Binder substitutions against Thermosipho MoaD

Our target was the molybdopterin synthase subunit MoaD from Thermosipho.

Target sequence: MKVNFIGGIRYLIGIKELEVNFGNLDDIFKEISKKIGKTLNFIIDKENNKTFVVLKENGKELRFSVVIHNNGENILKKEQLEDGDLSIIMPVGGG

Starting minibinder sequence: DIYAFFLNFVRFVEDWMGVKLSEEDMNIVRRRARRISEAARNPHGVSRREIERREMKLFEFIMKRLAAAKAAQ

Computed backbone of the complex, before any changes:
């Protein structure tokens, strides 16, 4: 499974893409964290239809709103992830 | 708002890295973020693709300058 980092998140993580084993979102983020040497978690807030990523380093947390797509479809609208691509998108701007 | 986003982004990353941009670099960020925000609001202005390119260049500037400031500590 190919993971793409789109927008400013590339510069926070230091990479634009990486390969992981297909699995559930928790396992995918564990592999990402191992490969980048920093803890990257996610938070899904279904009530507000929002997704965040949380980057931990040196005892500090940095939380950003993101949109996560699996094969071009927002994961909040999917029942299950599918093998293929995962895009983690940090949008810019208000609203 | 694009302007507010970049100011908040800098504040978060400064705290996270334990370093601050110089006032000169911060003024560059403010000026460039304001220009991007104004261009994005202009219906006769630049394309969305060009706005995104400018946003990415500003991200790059911020991270390069913060890394340089961190290395100088």
């Amino acid at each position: 499974m190919k993971v793409n980092f789109i927008g400013g998140i590339r510069y926070l993580i230091g990479i634009k893409e990486l390969e992981v084993n297909f699995g559930n979102l928790d396992d995918i983020f564990k592999e990402i964290s191992k490969k980048i040497g920093k803890t990257l978690n996610f938070i899904i807030d279904k009530e507000n239809n929002k997704t965040f990523v949380v980057l931990k380093e040196n005892g500090k947390e940095l939380r950003f709103s993101v949109v996560i797509h699996n094969n071009g479809e927002n994961i909040l609208k999917k029942e299950q992830l599918e093998d293929g691509d995962l895009s983690i998108i940090m949008p810019v701007g208000g609203g | 708002d694009i302007y507010a986003f970049f100011l908040n982004f800098v504040r978060f990353v400064e705290d996270w890295m334990g370093v601050k941009l110089s006032e000169e670099d911060m003024n560059i960020v403010r000026r460039r973020a304001r220009r991007i925000s104004e261009a994005a609001r202009n219906p006769h202005g630049v394309s969305r693709r060009e706005i995104e390119r400018r946003e990415m260049k500003l991200f790059e500037f911020i991270m390069k300058r913060l890394a340089a400031a961190k290395a100088a500590q």

Every structure and effect described here came from computational prediction, and none was measured.

Step 1. We began with Phe5→Thr/Phe59→Leu in the binder, and predicted affinity decreased. Phe5, in helix 1, had rested on the target's Val92, while Phe59, in helix 3, had lain against Gly8, Tyr11, Met90 and Val92. The variant could not be placed reliably, so lost aromatic packing was only a plausible explanation. The starting design remained the current lead.

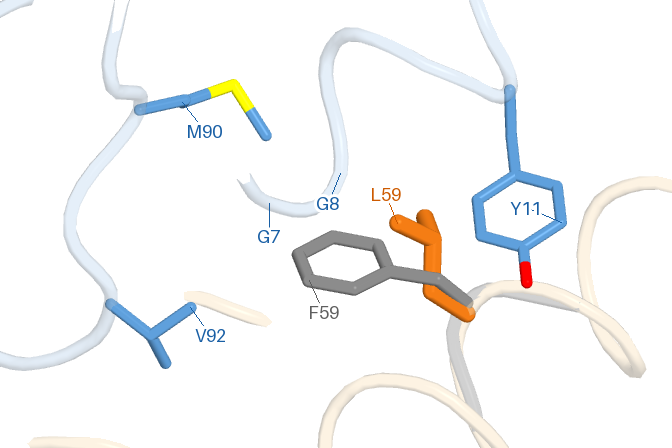
Phe59→Leu, laid onto the earlier design's pose, with the old side chain gray, the new one orange, and target residues including Tyr11, Met90 and Val92 blue. Only one of the repeated predictions is pictured each time, with dashes for its possible hydrogen bonds; the text goes by what most predictions agree on, which may be fewer bonds.

Step 2. Glu55→Asp left the modelled interaction about as strong as before. The shorter acid in helix 3 still touched the target's Val92 and added a hydrogen bond to the Gly93 backbone. But the pose shifted: binder residues Ile2 and Phe5 slid from Val92 toward Gly93, and Phe9 lost the target's Met90. Gains and losses may have cancelled, and the substitution was not kept.

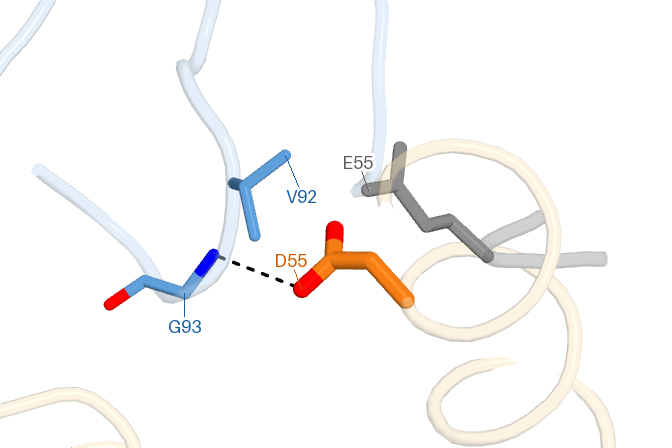
Glu55→Asp beside target residues Val92 and Gly93.

Step 3. With Asp1→Leu/Phe59→Leu, the modelled interaction got weaker. Asp1, at the binder's tip, had only grazed the target's Gly93 and Gly94, whereas Phe59 had been well surrounded. Leucine preserved hydrophobic character at position 59 but lacked the flat ring, a possible cost that this pair could not isolate. No dependable pose emerged, and the current lead stood.

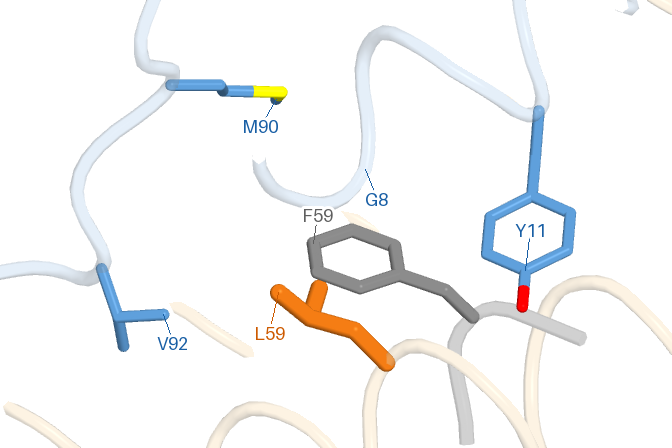
Phe59→Leu among target residues Gly8, Tyr11, Met90 and Val92.

Step 4. Next came Phe6→Val/Met63→Phe, which lowered predicted affinity and was dropped. In the current lead, Phe6 of helix 1 met the target's Val92, and Met63 of helix 3 lay along Tyr11 and Leu12. Valine may have reached too little, or a rigid ring may have fitted less easily than flexible methionine. The variant's placement was too uncertain to tell.

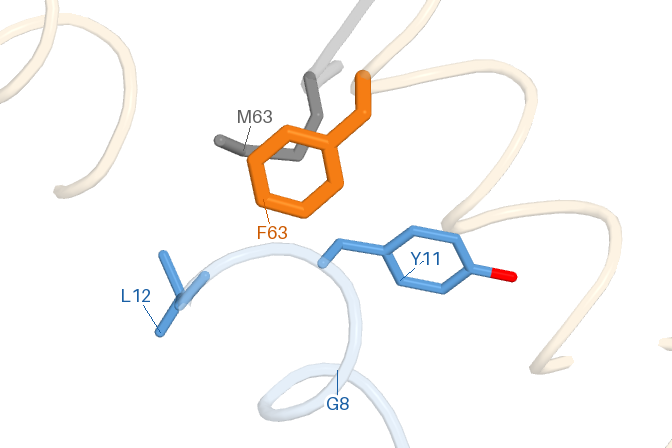
Met63→Phe near the target's Gly8, Tyr11 and Leu12.

Step 5. Ile2→Glu made no appreciable difference to predicted affinity. Glutamate, early in helix 1, touched the target's Val92 as isoleucine had, suggesting that this position tolerated a charge. Elsewhere, binder Phe59 gained contact with target Gly7, and binder Asp15 lost its salt bridge to target Lys60. The current lead kept its isoleucine.

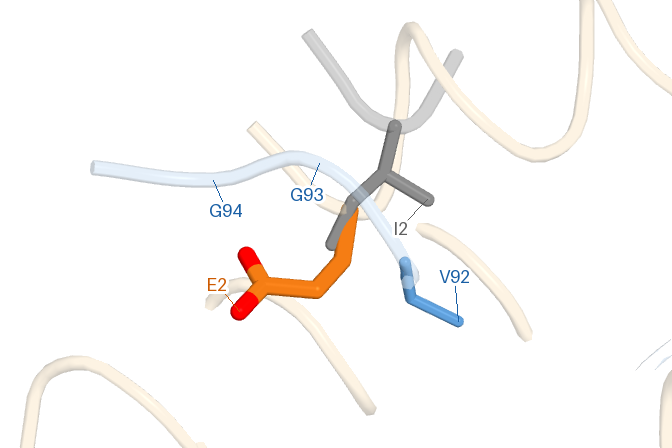
Ile2→Glu alongside target residues Val92, Gly93 and Gly94.

Step 6. The helix 3 pair Phe59→Tyr/Glu60→Leu weakened the modelled interaction. Both original residues had leaned on the target's Tyr11. Tyrosine brought a hydroxyl to the largely nonpolar site around the target's Met90 and Val92, while leucine replaced a charged side chain with a branched, greasy one. Either could have interfered, but there was no trustworthy pose to inspect, and neither was retained.

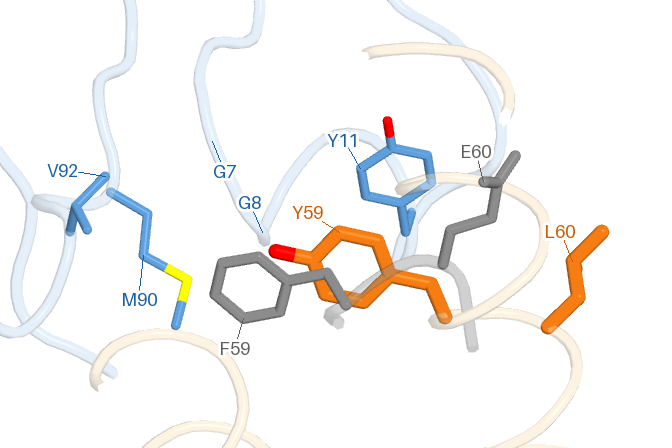
Phe59→Tyr/Glu60→Leu with the target's Gly7, Gly8, Tyr11, Met90 and Val92.

Step 7. Another helix 3 pair, Met56→Asn/Met63→Val, strengthened the modelled interaction. Met56 had touched the target's Gly7, Arg10 and Tyr11, and Met63 had touched Tyr11 and Leu12; each replacement kept only Tyr11. Binder Phe59 now reached Gly7, while binder Asp15 lost its salt bridge to Lys60. Perhaps a smaller residue at 56 let the Phe59 ring settle closer, although this step did not separate the substitutions. The variant became the current lead.

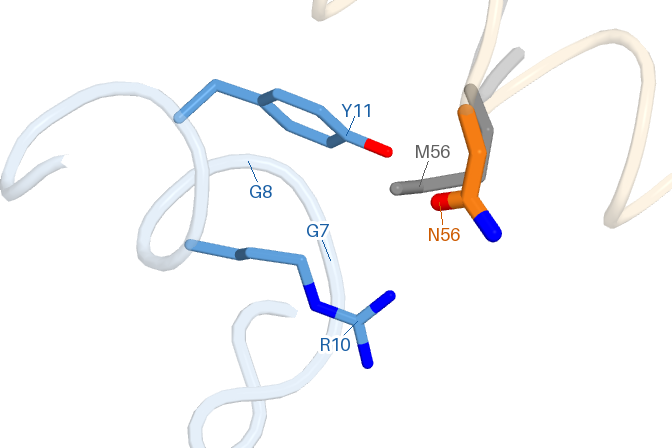
Met56→Asn beside target residues Gly7, Gly8, Arg10 and Tyr11.

Step 8. On that background, Phe59→Val caused a large decrease in predicted affinity and was rejected. The ring had spanned the target's Gly7, Gly8, Tyr11 and Val92, and without it the binder had no well-defined placement. Glycines leave backbone exposed for a flat ring to lie against, and short, branched valine probably could not cover that surface. Here the effect belonged to position 59 alone.

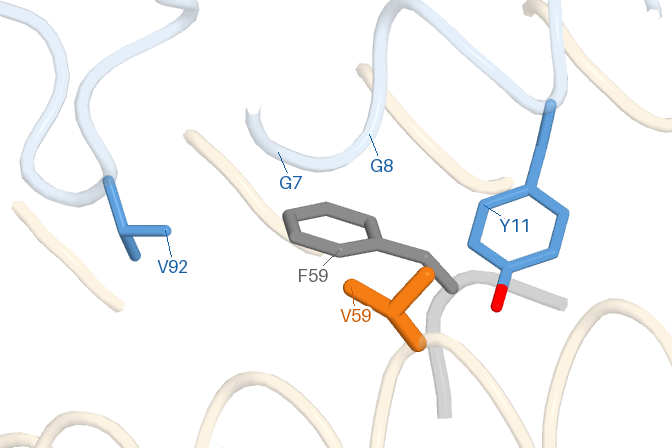
Phe59→Val among target residues Gly7, Gly8, Tyr11 and Val92.

Step 9. When Asp1→Glu/Phe59→Val was tried, the modelled interaction got much weaker. Binder Asp1 had merely brushed the target's tail, Gly93 to Gly95, and lengthening it did not make up for the missing ring. The pose was again unresolved, and the valine seemed sufficient to explain the loss. The current lead was unchanged.

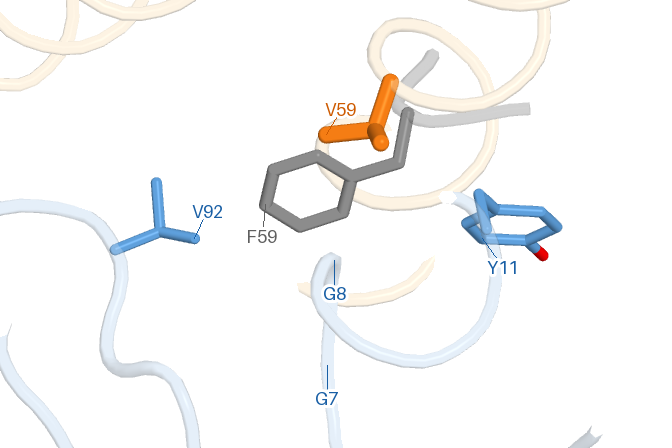
Phe59→Val with the target's Gly7, Gly8, Tyr11 and Val92.

Step 10. Glu55→Gln/Asn56→His decreased predicted affinity. These helix 3 neighbours had contacted the target's Val92 and Tyr11, respectively. One substitution removed a negative charge, and the other put a bulkier ring in place of a small amide. With no reliable arrangement for the variant, the contacts did not reveal which mattered, and both were set aside.

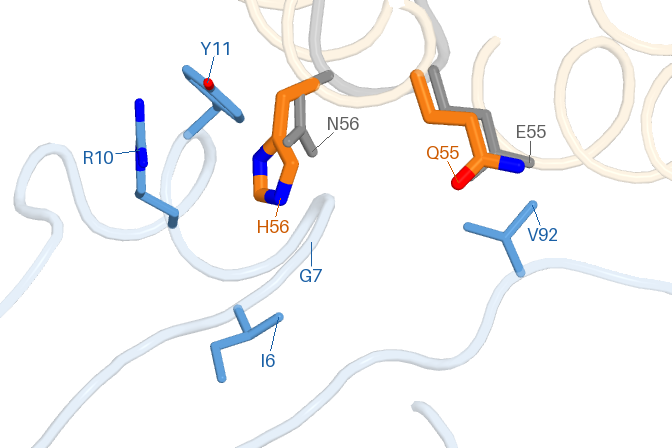
Glu55→Gln/Asn56→His near target residues Gly7, Arg10, Tyr11 and Val92.

Step 11. After Phe9→Ile/Phe59→Gln, predicted affinity fell sharply. Phe9, in helix 1, had nestled against the target's Leu12 and Met90, so this step stripped a ring from each of the binder's contacting helices. Polar glutamine was probably a poor match for the surface Phe59 had covered, though isoleucine may also have contributed. The variant found no convincing pose and went no further.

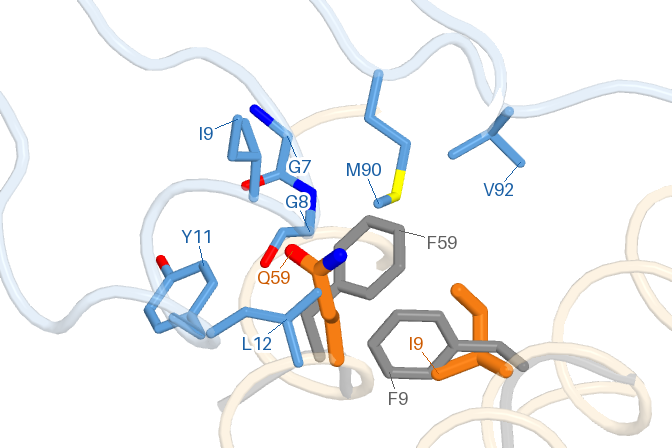
Phe9→Ile/Phe59→Gln, laid onto the earlier design's pose, with target residues including Tyr11, Leu12, Met90 and Val92.

Step 12. Trp16→Ile/Asn56→Tyr made the modelled interaction far weaker. Trp16, in helix 1, had covered the target's Leu12 and a patch of strand residues, Leu55, Glu57, Lys60 and Leu62. Isoleucine may have left that patch underfilled, and tyrosine may have crowded the area around the target's Tyr11. The new contacts could not be established, and the current lead held.

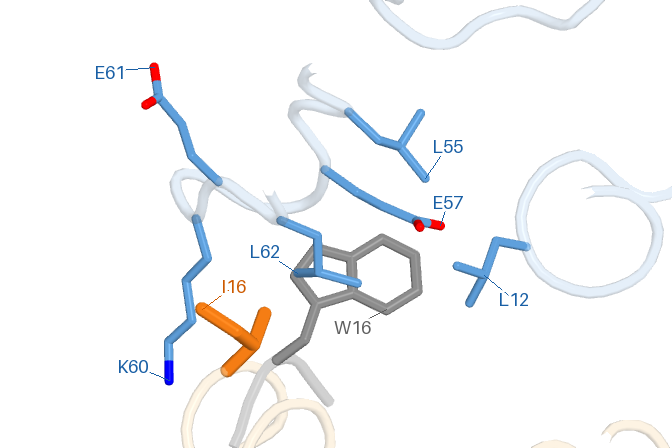
Trp16→Ile facing target residues Leu12, Leu55, Glu57, Lys60 and Leu62.

Step 13. With Trp16→Phe alone, predicted affinity increased. Phenylalanine kept the target's Leu55, Glu57, Lys60 and Leu62, gave up Leu12 and picked up Glu61. Further along the helix, binder Phe6 gained contact with target Val92. The smaller ring seemingly sat better on the strands while still offering a flat face to the leucines and the carbon stems of the charged residues. This variant took over as the current lead.

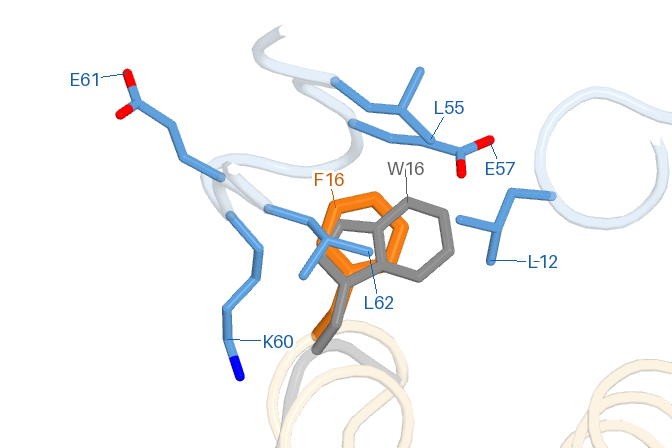
Trp16→Phe facing target residues Leu12, Leu55, Glu57, Lys60, Glu61 and Leu62.

Step 14. Val63→Met/Ala67→Arg gave a stronger modelled interaction. Methionine at 63 reached the target's Leu12 as well as Tyr11. One turn along helix 3, where alanine had made no steady contact, arginine formed hydrogen bonds to the backbone of those same residues. Binder Phe12 lost contact with target Leu62, but the added packing and hydrogen bonding together apparently outweighed that. Both substitutions were carried forward, their separate contributions unknown.

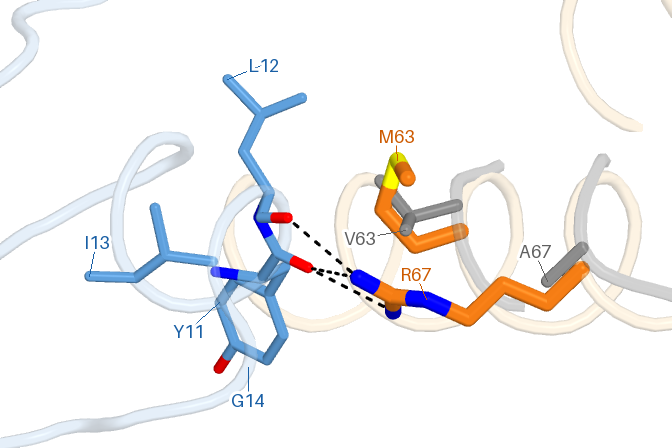
Val63→Met/Ala67→Arg beside target residues Tyr11, Leu12, Ile13 and Gly14.

Step 15. Then came Phe16→Trp/Phe59→Asp, and predicted affinity dropped steeply. Tryptophan had already proved less favorable on the target's strands, and aspartate put a small, charged group where a ring had covered the target's Gly7, Gly8, Tyr11, Met90 and Val92. Burying an unpaired charge is costly, which made aspartate the likelier main cause, though no credible pose was available to check. Neither substitution was adopted.

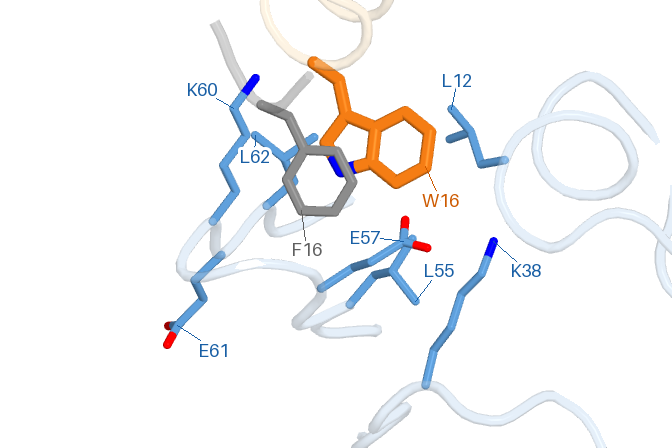
Phe16→Trp with target residues including Leu55, Glu57, Lys60, Glu61 and Leu62.

Step 16. With Asp1→Glu/Asp15→Pro, predicted affinity held roughly steady. Binder residue 1 went from skimming the target's tail to making a backbone-to-backbone hydrogen bond with Gly93. Proline at 15, despite its tendency to disturb helices, preserved the backbone hydrogen bond to the target's Lys60. Both bonds used the binder's main chain, perhaps explaining why the side chains mattered little. The current lead stayed in place.

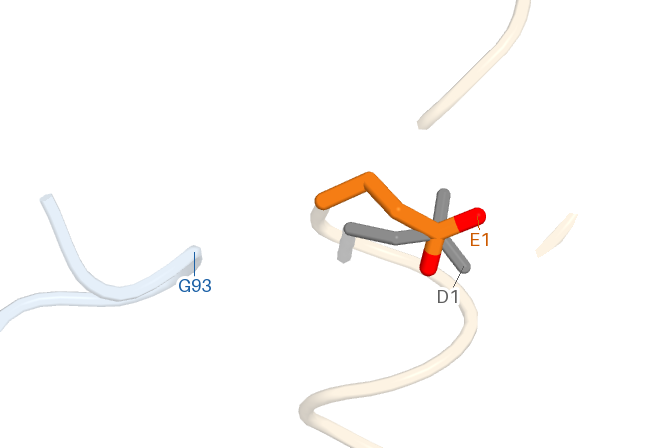
Asp1→Glu next to the target's Gly93.

Step 17. Phe5→Ser/Phe59→His greatly weakened the modelled interaction and was discarded. Phe5 had covered the target's Met90, Val92 and Gly93, but serine touched only Val92. Histidine at 59 held on to the target's Gly8 and Tyr11 while losing Gly7, Met90 and Val92. Both smaller, more polar residues had thus withdrawn from Met90, suggesting that lost hydrophobic coverage lay behind the decline.

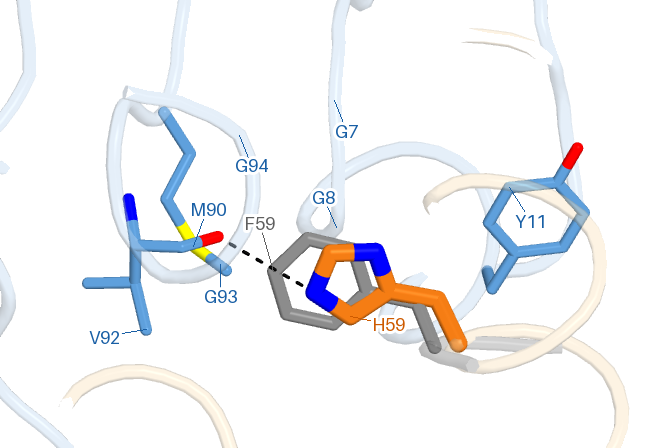
Phe59→His among target residues including Gly7, Gly8, Tyr11, Met90 and Val92.

Step 18. Asn56→Met, a return to the starting residue, decreased predicted affinity. Methionine kept the target's Tyr11 and added Gly7, but binder Phe59 lost its own contact with Gly7. This mirrored step 7 and supported the idea that a long side chain at 56 competed with the ring for the same spot. Asparagine was retained.

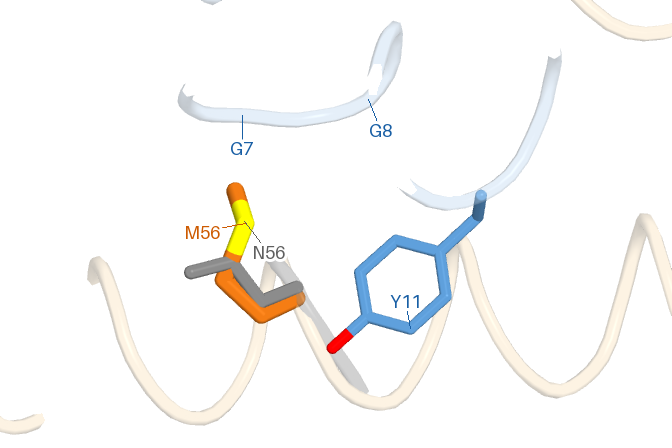
Asn56→Met beside target residues Gly7, Gly8 and Tyr11.

The best design overall was the one from step 14, which differed from the start by Trp16→Phe/Met56→Asn/Ala67→Arg. Its interface was confidently predicted, and its modelled interaction was far stronger than that of the starting design.

Final sequence: DIYAFFLNFVRFVEDFMGVKLSEEDMNIVRRRARRISEAARNPHGVSRREIERRENKLFEFIMKRLRAAKAAQ

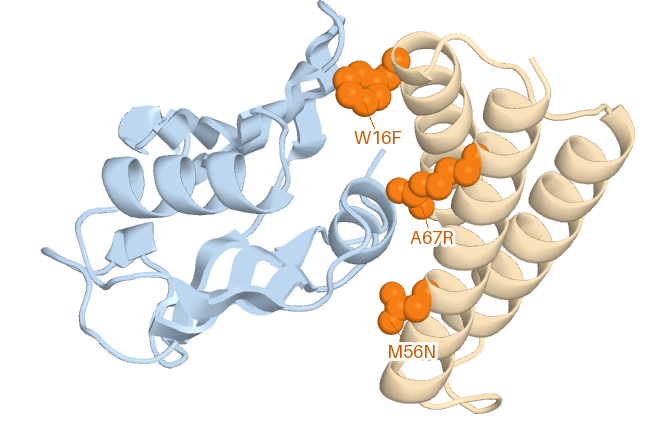
The whole final complex, with the target pale blue, the binder pale orange and the side chains that differ from the start as orange spheres.

So what did this target want from a binder? Above all, the predictions favored phenylalanine at binder position 59, spanning the target's Gly7, Gly8, Tyr11, Met90 and Val92. Around it on helix 3, they preferred compact asparagine to methionine at 56, and they favored Met63 together with Arg67, which offered packing and backbone hydrogen bonds to the target's Tyr11 and Leu12. On helix 1, they preferred phenylalanine to tryptophan at 16, against the target's Leu55 and Leu62. Binder Phe5 and Phe9 supplied further aromatic cover around target Met90, although neither was changed alone.

Binder positions 1, 2, 15 and 55 each tolerated a substitution without predicted benefit. The changes to avoid were those at 59, where every variant carrying an aliphatic, polar or charged replacement, or even tyrosine, had lower predicted affinity, though only valine was tested by itself. Bulk at 56 was also disfavored, probably because it got in that ring's way.